# Antibody mutations against a DivIVA domain-containing protein

The target is a DivIVA domain-containing protein from Actinomadura, possibly just one domain of it.

Target sequence: MISQRLGPERVARLRAFESGSPPPFRIKMRGYDRLQVENYLRGIAELVGAENPVLEPAAFDIVIRGYDIKQVDAFLAPLRLPRN

Starting antibody Fv, numbered sequentially along each chain: VH: QVQLVESGGGVVRPGRSLRLSCAASGFTFRVYSMNWVRQAPGKGLEWVAYIRSDGSKKYYRDSVKGRFTISRDDSKNTLYLQMNSLRTEDTAVYYCARSGLILRGGRVRDYGMDVWGLGTTVTVSS VL: DIVMTQSPLSLSVTPGEPASISCRSSQSLVDSDGYSYLDWYLQKPGHSPQLLIYLASKRASGVPDRFSGSGSGTEYTLKISRVEAEDVGVYYCMQSLQYPLTFGQGTKLEIK

In silico complex, binder last:
Amino acid sequence: MISQRLGPERVARLRAFESGSPPPFRIKMRGYDRLQVENYLRGIAELVGAENPVLEPAAFDIVIRGYDIKQVDAFLAPLRLPRN
Amino acid sequence: QVQLVESGGGVVRPGRSLRLSCAASGFTFRVYSMNWVRQAPGKGLEWVAYIRSDGSKKYYRDSVKGRFTISRDDSKNTLYLQMNSLRTEDTAVYYCARSGLILRGGRVRDYGMDVWGLGTTVTVSS
Amino acid sequence: DIVMTQSPLSLSVTPGEPASISCRSSQSLVDSDGYSYLDWYLQKPGHSPQLLIYLASKRASGVPDRFSGSGSGTEYTLKISRVEAEDVGVYYCMQSLQYPLTFGQGTKLEIK
Repeated sequence: MISQRLGPERVARLRAFESGSPPPFRIKMRGYDRLQVENYLRGIAELVGAENPVLEPAAFDIVIRGYDIKQVDAFLAPLRLPRN
Repeated sequence: QVQLVESGGGVVRPGRSLRLSCAASGFTFRVYSMNWVRQAPGKGLEWVAYIRSDGSKKYYRDSVKGRFTISRDDSKNTLYLQMNSLRTEDTAVYYCARSGLILRGGRVRDYGMDVWGLGTTVTVSS
Repeated sequence: DIVMTQSPLSLSVTPGEPASISCRSSQSLVDSDGYSYLDWYLQKPGHSPQLLIYLASKRASGVPDRFSGSGSGTEYTLKISRVEAEDVGVYYCMQSLQYPLTFGQGTKLEIK
């Protein structure tokens, strides 16, 4: 379950984003493309109830005035489980 | 346990109707797109119909279009296939199947059919 | 409709030996995202189908690593590195690029 991997706090932030709140990331002079990050978050939010979805590793372009790379990576880290 | 159980099959004469049900358990039904796939006796697999998770898209194979209606009731975790104007060619085991979900490029897409039911038999004969 | 053609339609294999099944589509199964929308399924005798391979080369959960898929465009191959008795059944390819979804004719695998 995606929801179990993320935990309740991250799930709540995804719910807030679906309801129109901005993502909880700072904007930096160099950061991840905001639309790409937001689309990925919408996809994750849609999949919160899914049993075992396939998640392609996130890949975001680095752009001027994008989301803080460290904050986005930290938010998504629970979804990047070690491979065997 | 993730499980799909079909019901509602039977023996009917041509021109009659049947309604198949597929009861889902062990997963969050409303997030998955669903399919019906059939297999005539001694034959291969044949895709029949699809319904998107939100119900906004439905697709049918041409031979059943206008006669069959796929639907879902998320409150009951149940997929349906209404089969009208049945023909002998519709004789088959009918499986319900769950589409797998993949997140790629920020978009949720269906991939394959990762969970299948046990099947229910429909026999259309005069 | 996309026509899927499998070969061979029947295959008899000595246990422990490799097996290979081909699937050809009437048009490319590669989408604009670069993925090949081709699955492989196994239907064991008396059972429902089960997913083996999706997106041409990715193994479904719980599928042994002796199963591998390859190919792109219109030509795809399922390989079993060492056939076991439990691998008996009918193998189907299916394209998931566009509706209607279409299966190959099936390849029956038997043990010699």

All structures and binding outcomes here are computed predictions, and none has been measured in an experiment.

## The heavy-chain loops and a light-chain neighbour

What is the expected effect of heavy T28H + Y32V on binding, with the starting design as the baseline?

Result: Binding is likely to be greatly impaired. In the baseline's CDR-H1, heavy Thr28 rests against target Gly49 and hydrogen-bonds to its backbone, while heavy Tyr32 lies against target Ala50 and bonds to the backbone of Glu51. The variant cannot be placed reliably on the target. Valine lacks tyrosine's reach and hydroxyl, and histidine is bulkier than threonine, so either mutation could be responsible.

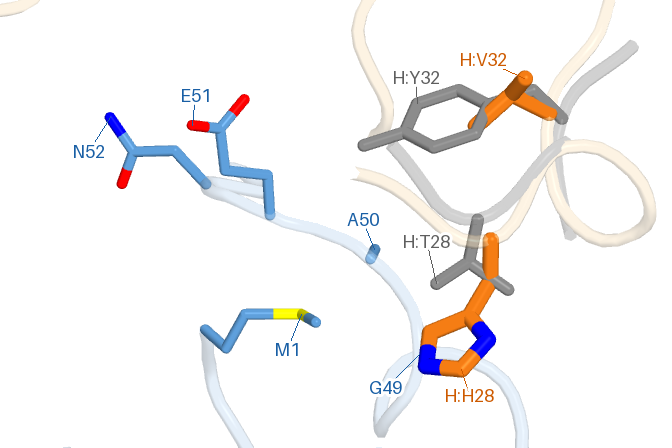
Heavy T28H + Y32V is shown near target Gly49, Ala50 and Glu51, with old side chains gray, new ones orange and target residues blue. Dashes in these pictures mark polar contacts in a single prediction; the text counts only contacts that most of the models share.

How does heavy T28I + R98G compare with the baseline?

Result: It is predicted to underperform by a wide margin. Isoleucine has no hydroxyl to offer the backbone of target Gly49, and glycine cannot replace the salt bridge from heavy Arg98, at the base of CDR-H3, to target Glu51. Losing these polar anchors may explain why no dependable binding arrangement emerges, though their effects cannot be separated.

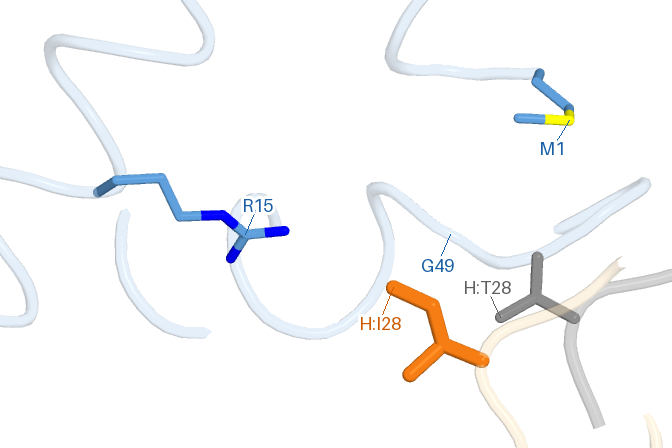
Heavy T28I is shown with target Met1, Arg15 and Gly49.

Would heavy G106H impair recognition of the target?

Result: Yes, recognition is predicted to suffer. Heavy Gly106 in CDR-H3 only grazes Asn39 and Tyr40 on the target helix. Histidine settles against both, and heavy Leu103 gains contact with target Leu47. The added contacts do not explain the decline; the loop may depend on glycine's backbone freedom.

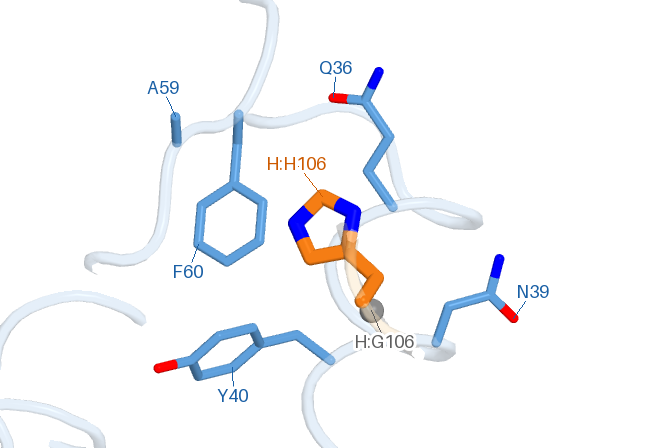
Heavy G106H is shown with target residues including Asn39 and Tyr40.

What binding outcome is expected from light Y37E?

Result: Predicted binding improves, and this variant becomes the baseline. Neither tyrosine nor glutamate at this CDR-L1 position keeps a stable contact with the target, and light Tyr54 in the framework loses its contact with target Val54. The contacts therefore do not account for the benefit of trading an aromatic ring for a negative charge.

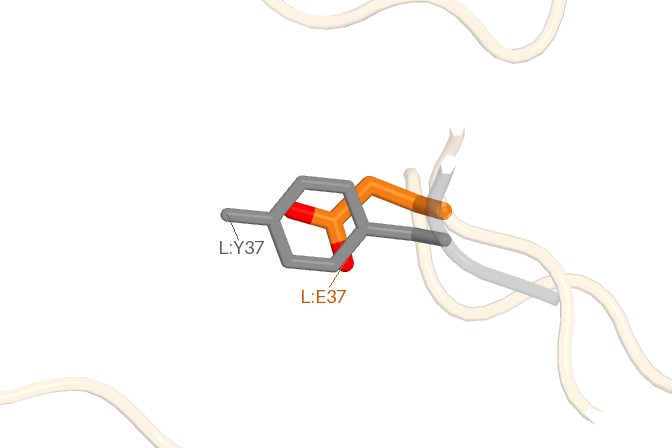
Light Y37E is shown, with no target residue close enough to draw.

## The hydrophobic stretch of CDR-H3 and the CDR-H1 edge

How does heavy L101A + I102M fare against the baseline?

Result: It probably underperforms. Heavy Leu101 presses against target Leu47 and shares a backbone hydrogen bond with target Val54. Alanine keeps the bond but no longer reaches Leu47. Heavy Met102 touches target Val54 as isoleucine does, and heavy Thr28 picks up packing against target Gly49. The lost hydrophobic contact is a plausible cost, but methionine may also contribute.

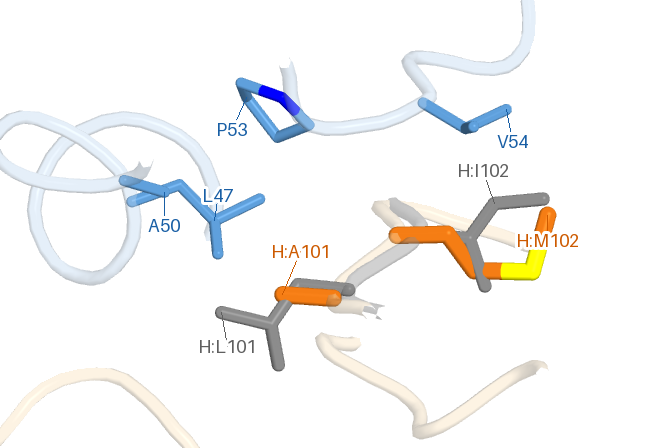
Heavy L101A + I102M is shown with target Leu47, Ala50, Pro53 and Val54.

Would heavy I102P weaken recognition?

Result: Yes, predicted recognition falls sharply. Heavy Ile102 lies against target Val54, between two heavy-chain residues that hydrogen-bond to the target's backbone. The proline variant has no trustworthy bound structure. Its ring restricts the main chain and may prevent the shape that this strand-like pairing needs.

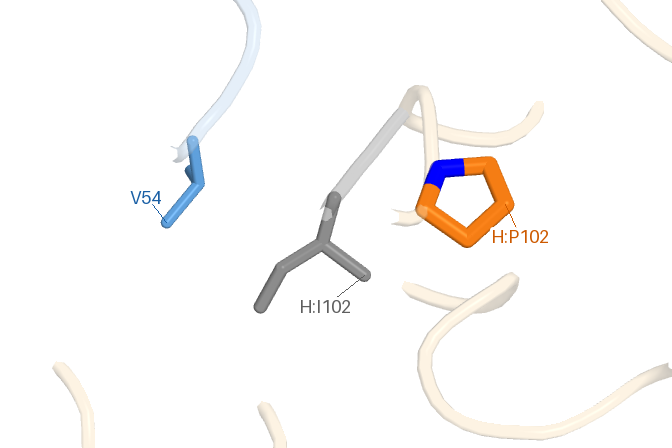
Heavy I102P is laid onto the earlier design's pose beside target Val54.

What is heavy V31L + light A60D expected to do to binding?

Result: Binding is predicted to improve, and both mutations join the baseline. Heavy Val31 touches only target Ala50, whereas the longer leucine covers Gly49 too. Light position 60, in CDR-L2, makes no lasting target contact before or after, and light Tyr54 regains its contact with target Val54. Broader coverage of the target loop could explain the gain, but neither mutation is tested alone.

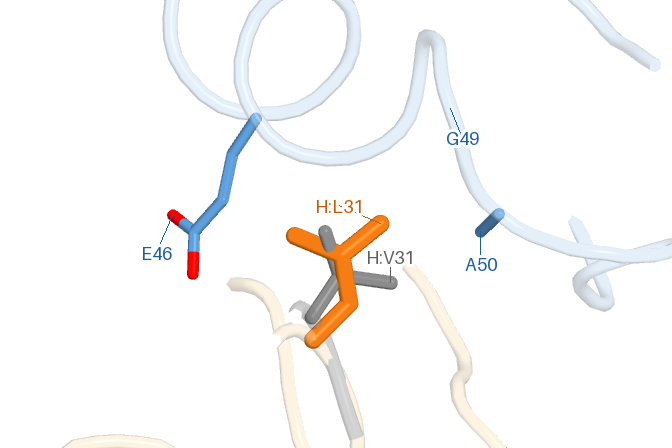
Heavy V31L is shown with target Glu46, Gly49 and Ala50.

How does heavy L103I measure up to the baseline?

Result: It is predicted to do far worse. Heavy Leu103 nestles among target Tyr40, Gly43, Ile44 and Leu55, while its backbone bonds to those of target Val54 and Glu56. With isoleucine, the antibody's placement becomes uncertain. The two side chains are the same size, but isoleucine branches next to the backbone, at the beta carbon, which may suit this hydrophobic hollow poorly.

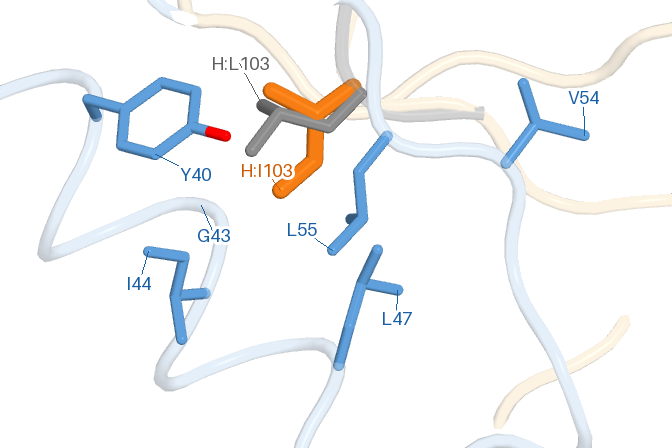
Heavy L103I is shown among target Tyr40, Gly43, Ile44 and Leu55.

Would heavy R30S impair recognition of the target?

Result: No, recognition is predicted to improve, and the mutation is carried forward. Neither arginine nor serine at this CDR-H1 position engages the target consistently, so the contacts leave the gain unexplained. Replacing a long, positive side chain with a small, polar one might help the loop indirectly.

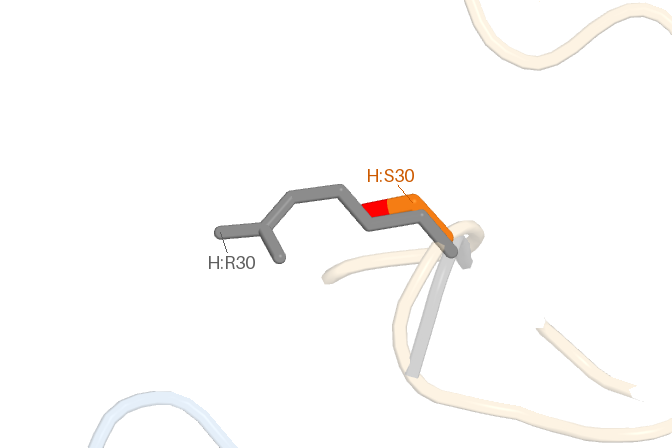
Heavy R30S is shown, with no target residue near enough to appear.

What binding outcome is expected from heavy L103I + Y111E?

Result: Binding is likely to be severely impaired, and no reliable complex is predicted. Besides reshaping heavy Leu103, the variant replaces heavy Tyr111, which leans on target Val54, with a charged side chain. Glutamate is a poor chemical partner for valine, but L103I is already very damaging alone, so the cost of Y111E is unknown.

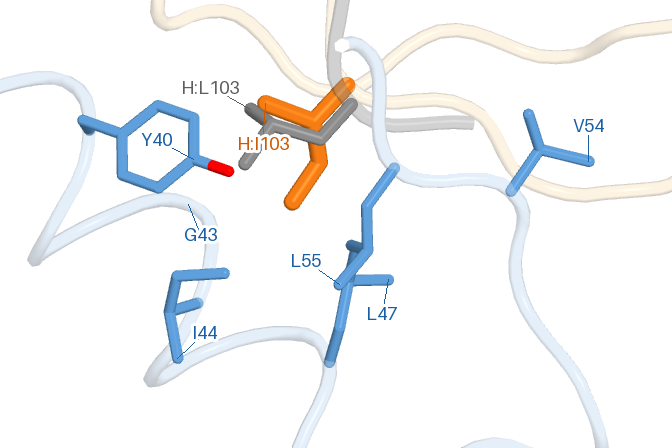
Heavy L103I is laid onto the earlier design's pose near target Tyr40, Gly43, Ile44 and Leu55.

How does heavy L101I compare with the baseline?

Result: It probably underperforms by a large margin. Isoleucine retains both the contact with target Leu47 and the backbone bond to target Val54, and also reaches target Pro53. These contacts do not explain the drop. Since the variant with alanine here suffers less, branching beside the paired backbone may be more costly than shortening the side chain.

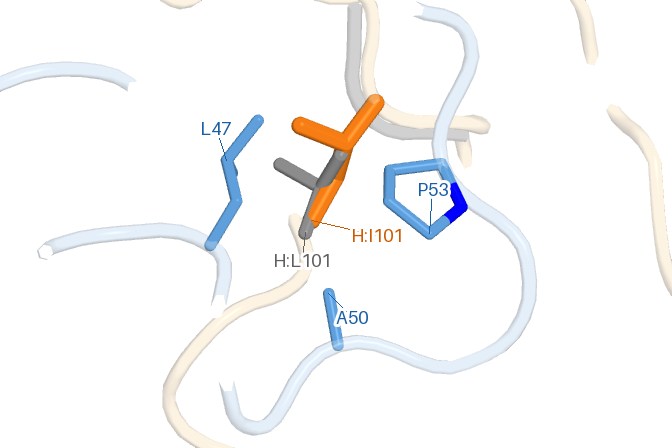
Heavy L101I is shown with target Leu47, Ala50 and Pro53.

Would heavy G105I + R109H weaken recognition?

Result: Yes, a large loss is predicted. Heavy position 105 only brushes target Glu56 as either glycine or isoleucine, and heavy position 109 has no persistent target contact in either design. With the contacts unchanged, one possible cause is an altered preference in the shape of CDR-H3, which either mutation could produce.

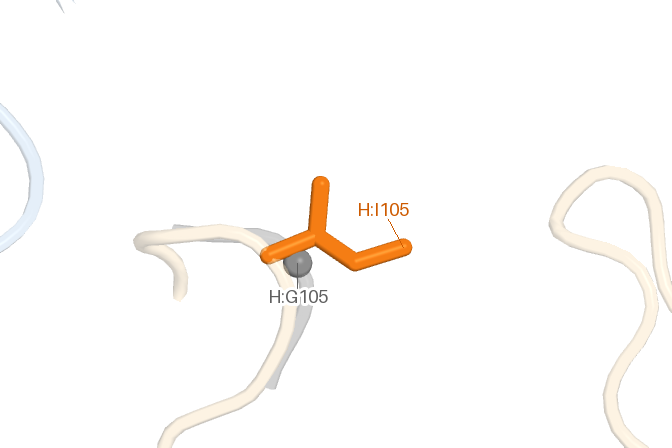
Heavy G105I is shown, with no target residue within drawing range.

What is heavy I102M alone expected to do to binding?

Result: Binding is likely impaired. Methionine still touches target Val54, but its flexible, unbranched chain may fit less firmly than isoleucine. This suggests that methionine contributes to the decline of heavy L101A + I102M, leaving alanine's share uncertain.

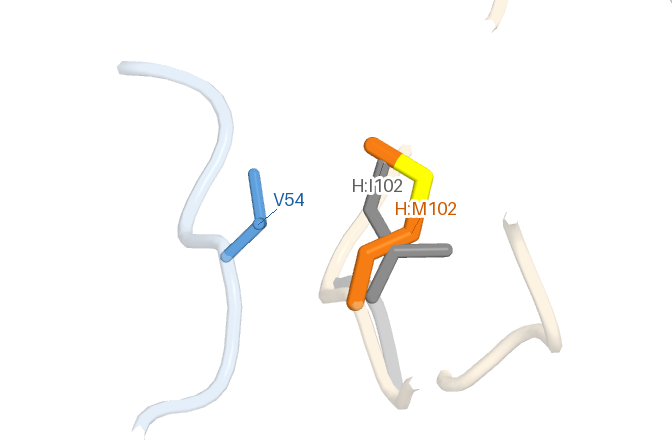
Heavy I102M is shown beside target Val54.

How does heavy L103I fare now that the baseline carries heavy R30S?

Result: It is again predicted to do far worse. This time a bound structure is available, in which isoleucine keeps leucine's packing partners and backbone bonds and also touches target Leu47. The contacts reveal no cause, which suggests that the exact fit of the side chain matters more than which residues it reaches.

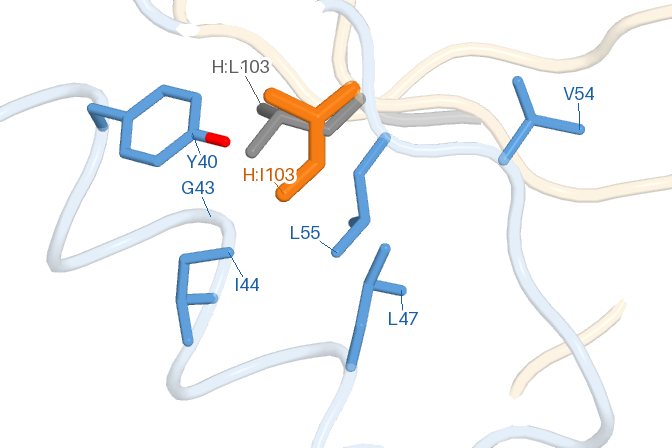
Heavy L103I is shown with target Tyr40, Gly43, Ile44, Leu47, Val54 and Leu55.

## Around target Val54 and Glu56

Would heavy Y111F impair recognition of the target?

Result: No, predicted recognition holds about steady, and the baseline keeps tyrosine. Phenylalanine rests on target Val54 just as heavy Tyr111 does. The ring appears to supply the useful contact, with little help from the hydroxyl.

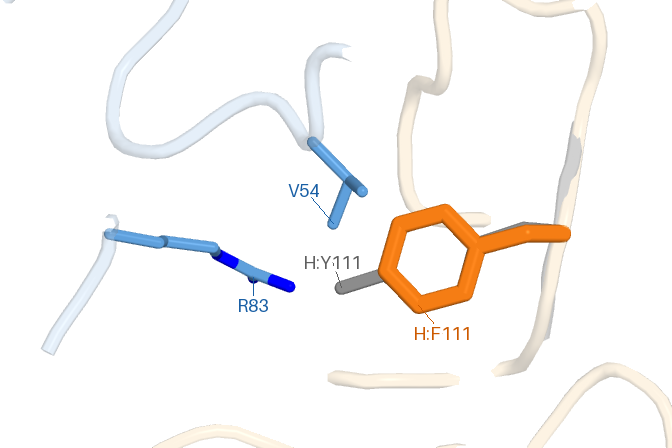
Heavy Y111F is shown with target Val54 and Arg83.

What binding outcome is expected from light Y35K?

Result: Predicted binding is comparable, and the mutation is not adopted. Light Tyr35 in CDR-L1 lies against target Glu56 and hydrogen-bonds to it, while lysine forms a salt bridge instead. The charge attraction may roughly offset the lost packing and the cost of ordering a flexible side chain.

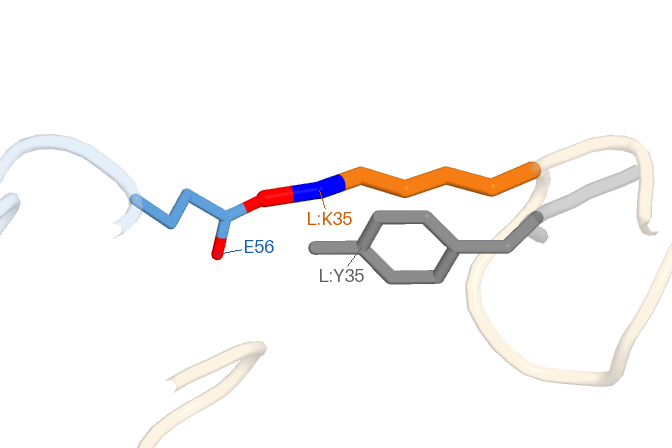
Light Y35K is shown beside target Glu56.

How does heavy I102T compare with the baseline?

Result: It is predicted to underperform badly. Threonine maintains contact with target Val54 and adds a hydrogen bond to its backbone. It is branched like isoleucine but smaller and more polar, so the new bond may not repay the loss of hydrophobic surface and the removal of water from its hydroxyl.

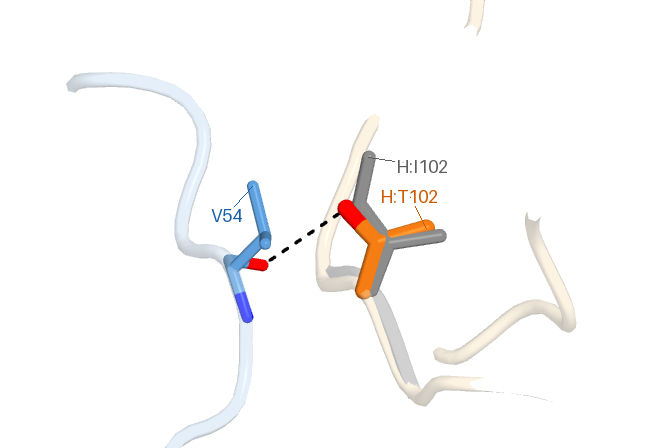
Heavy I102T is shown beside target Val54.

## The whole interface

The best design carries heavy R30S + V31L and light Y37E + A60D. It is predicted to be far better than the starting antibody, and its interface is modelled with confidence.

Final sequences: VH: QVQLVESGGGVVRPGRSLRLSCAASGFTFSLYSMNWVRQAPGKGLEWVAYIRSDGSKKYYRDSVKGRFTISRDDSKNTLYLQMNSLRTEDTAVYYCARSGLILRGGRVRDYGMDVWGLGTTVTVSS VL: DIVMTQSPLSLSVTPGEPASISCRSSQSLVDSDGYSELDWYLQKPGHSPQLLIYLASKRDSGVPDRFSGSGSGTEYTLKISRVEAEDVGVYYCMQSLQYPLTFGQGTKLEIK

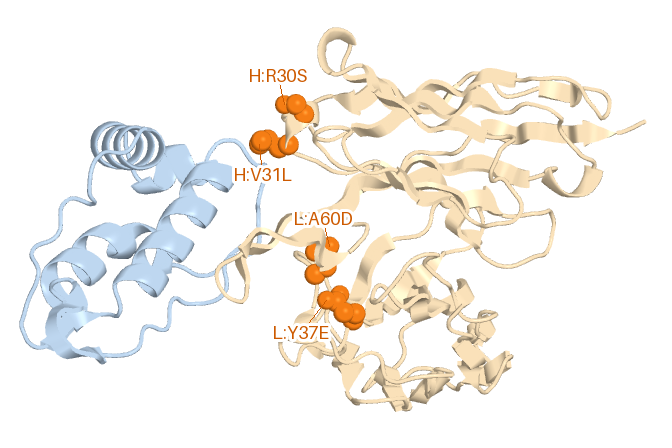
The final complex is shown with the target pale blue, the antibody pale orange and side chains that differ from the start as orange spheres.

What does this target want from a binder?

The predictions favor a CDR-H3 that pairs with the backbone of target Val54 and Glu56 while laying hydrophobic side chains against the helix from Tyr40 to Leu47. Leucine is preferred at heavy 101 and 103 and isoleucine at heavy 102, with heavy Val108 adding contact along the helix. Either tyrosine or phenylalanine serves at heavy 111, and either tyrosine or lysine at light 35 can meet target Glu56.

At the target loop from Gly49 to Glu51, the favored design keeps the hydrogen bonds of heavy Thr28 and Tyr32 and the salt bridge of heavy Arg98. Its gains come from the periphery: serine at heavy 30, glutamate at light 37, and leucine at heavy 31 together with aspartate at light 60.

The predictions argue against isoleucine at heavy 101 or 103, against proline, threonine or methionine at heavy 102, and against histidine in place of heavy Gly106. Enlarging heavy Gly105 is also suspect, though untested alone. Within CDR-H3, an extra contact or hydrogen bond does not by itself mean better predicted binding.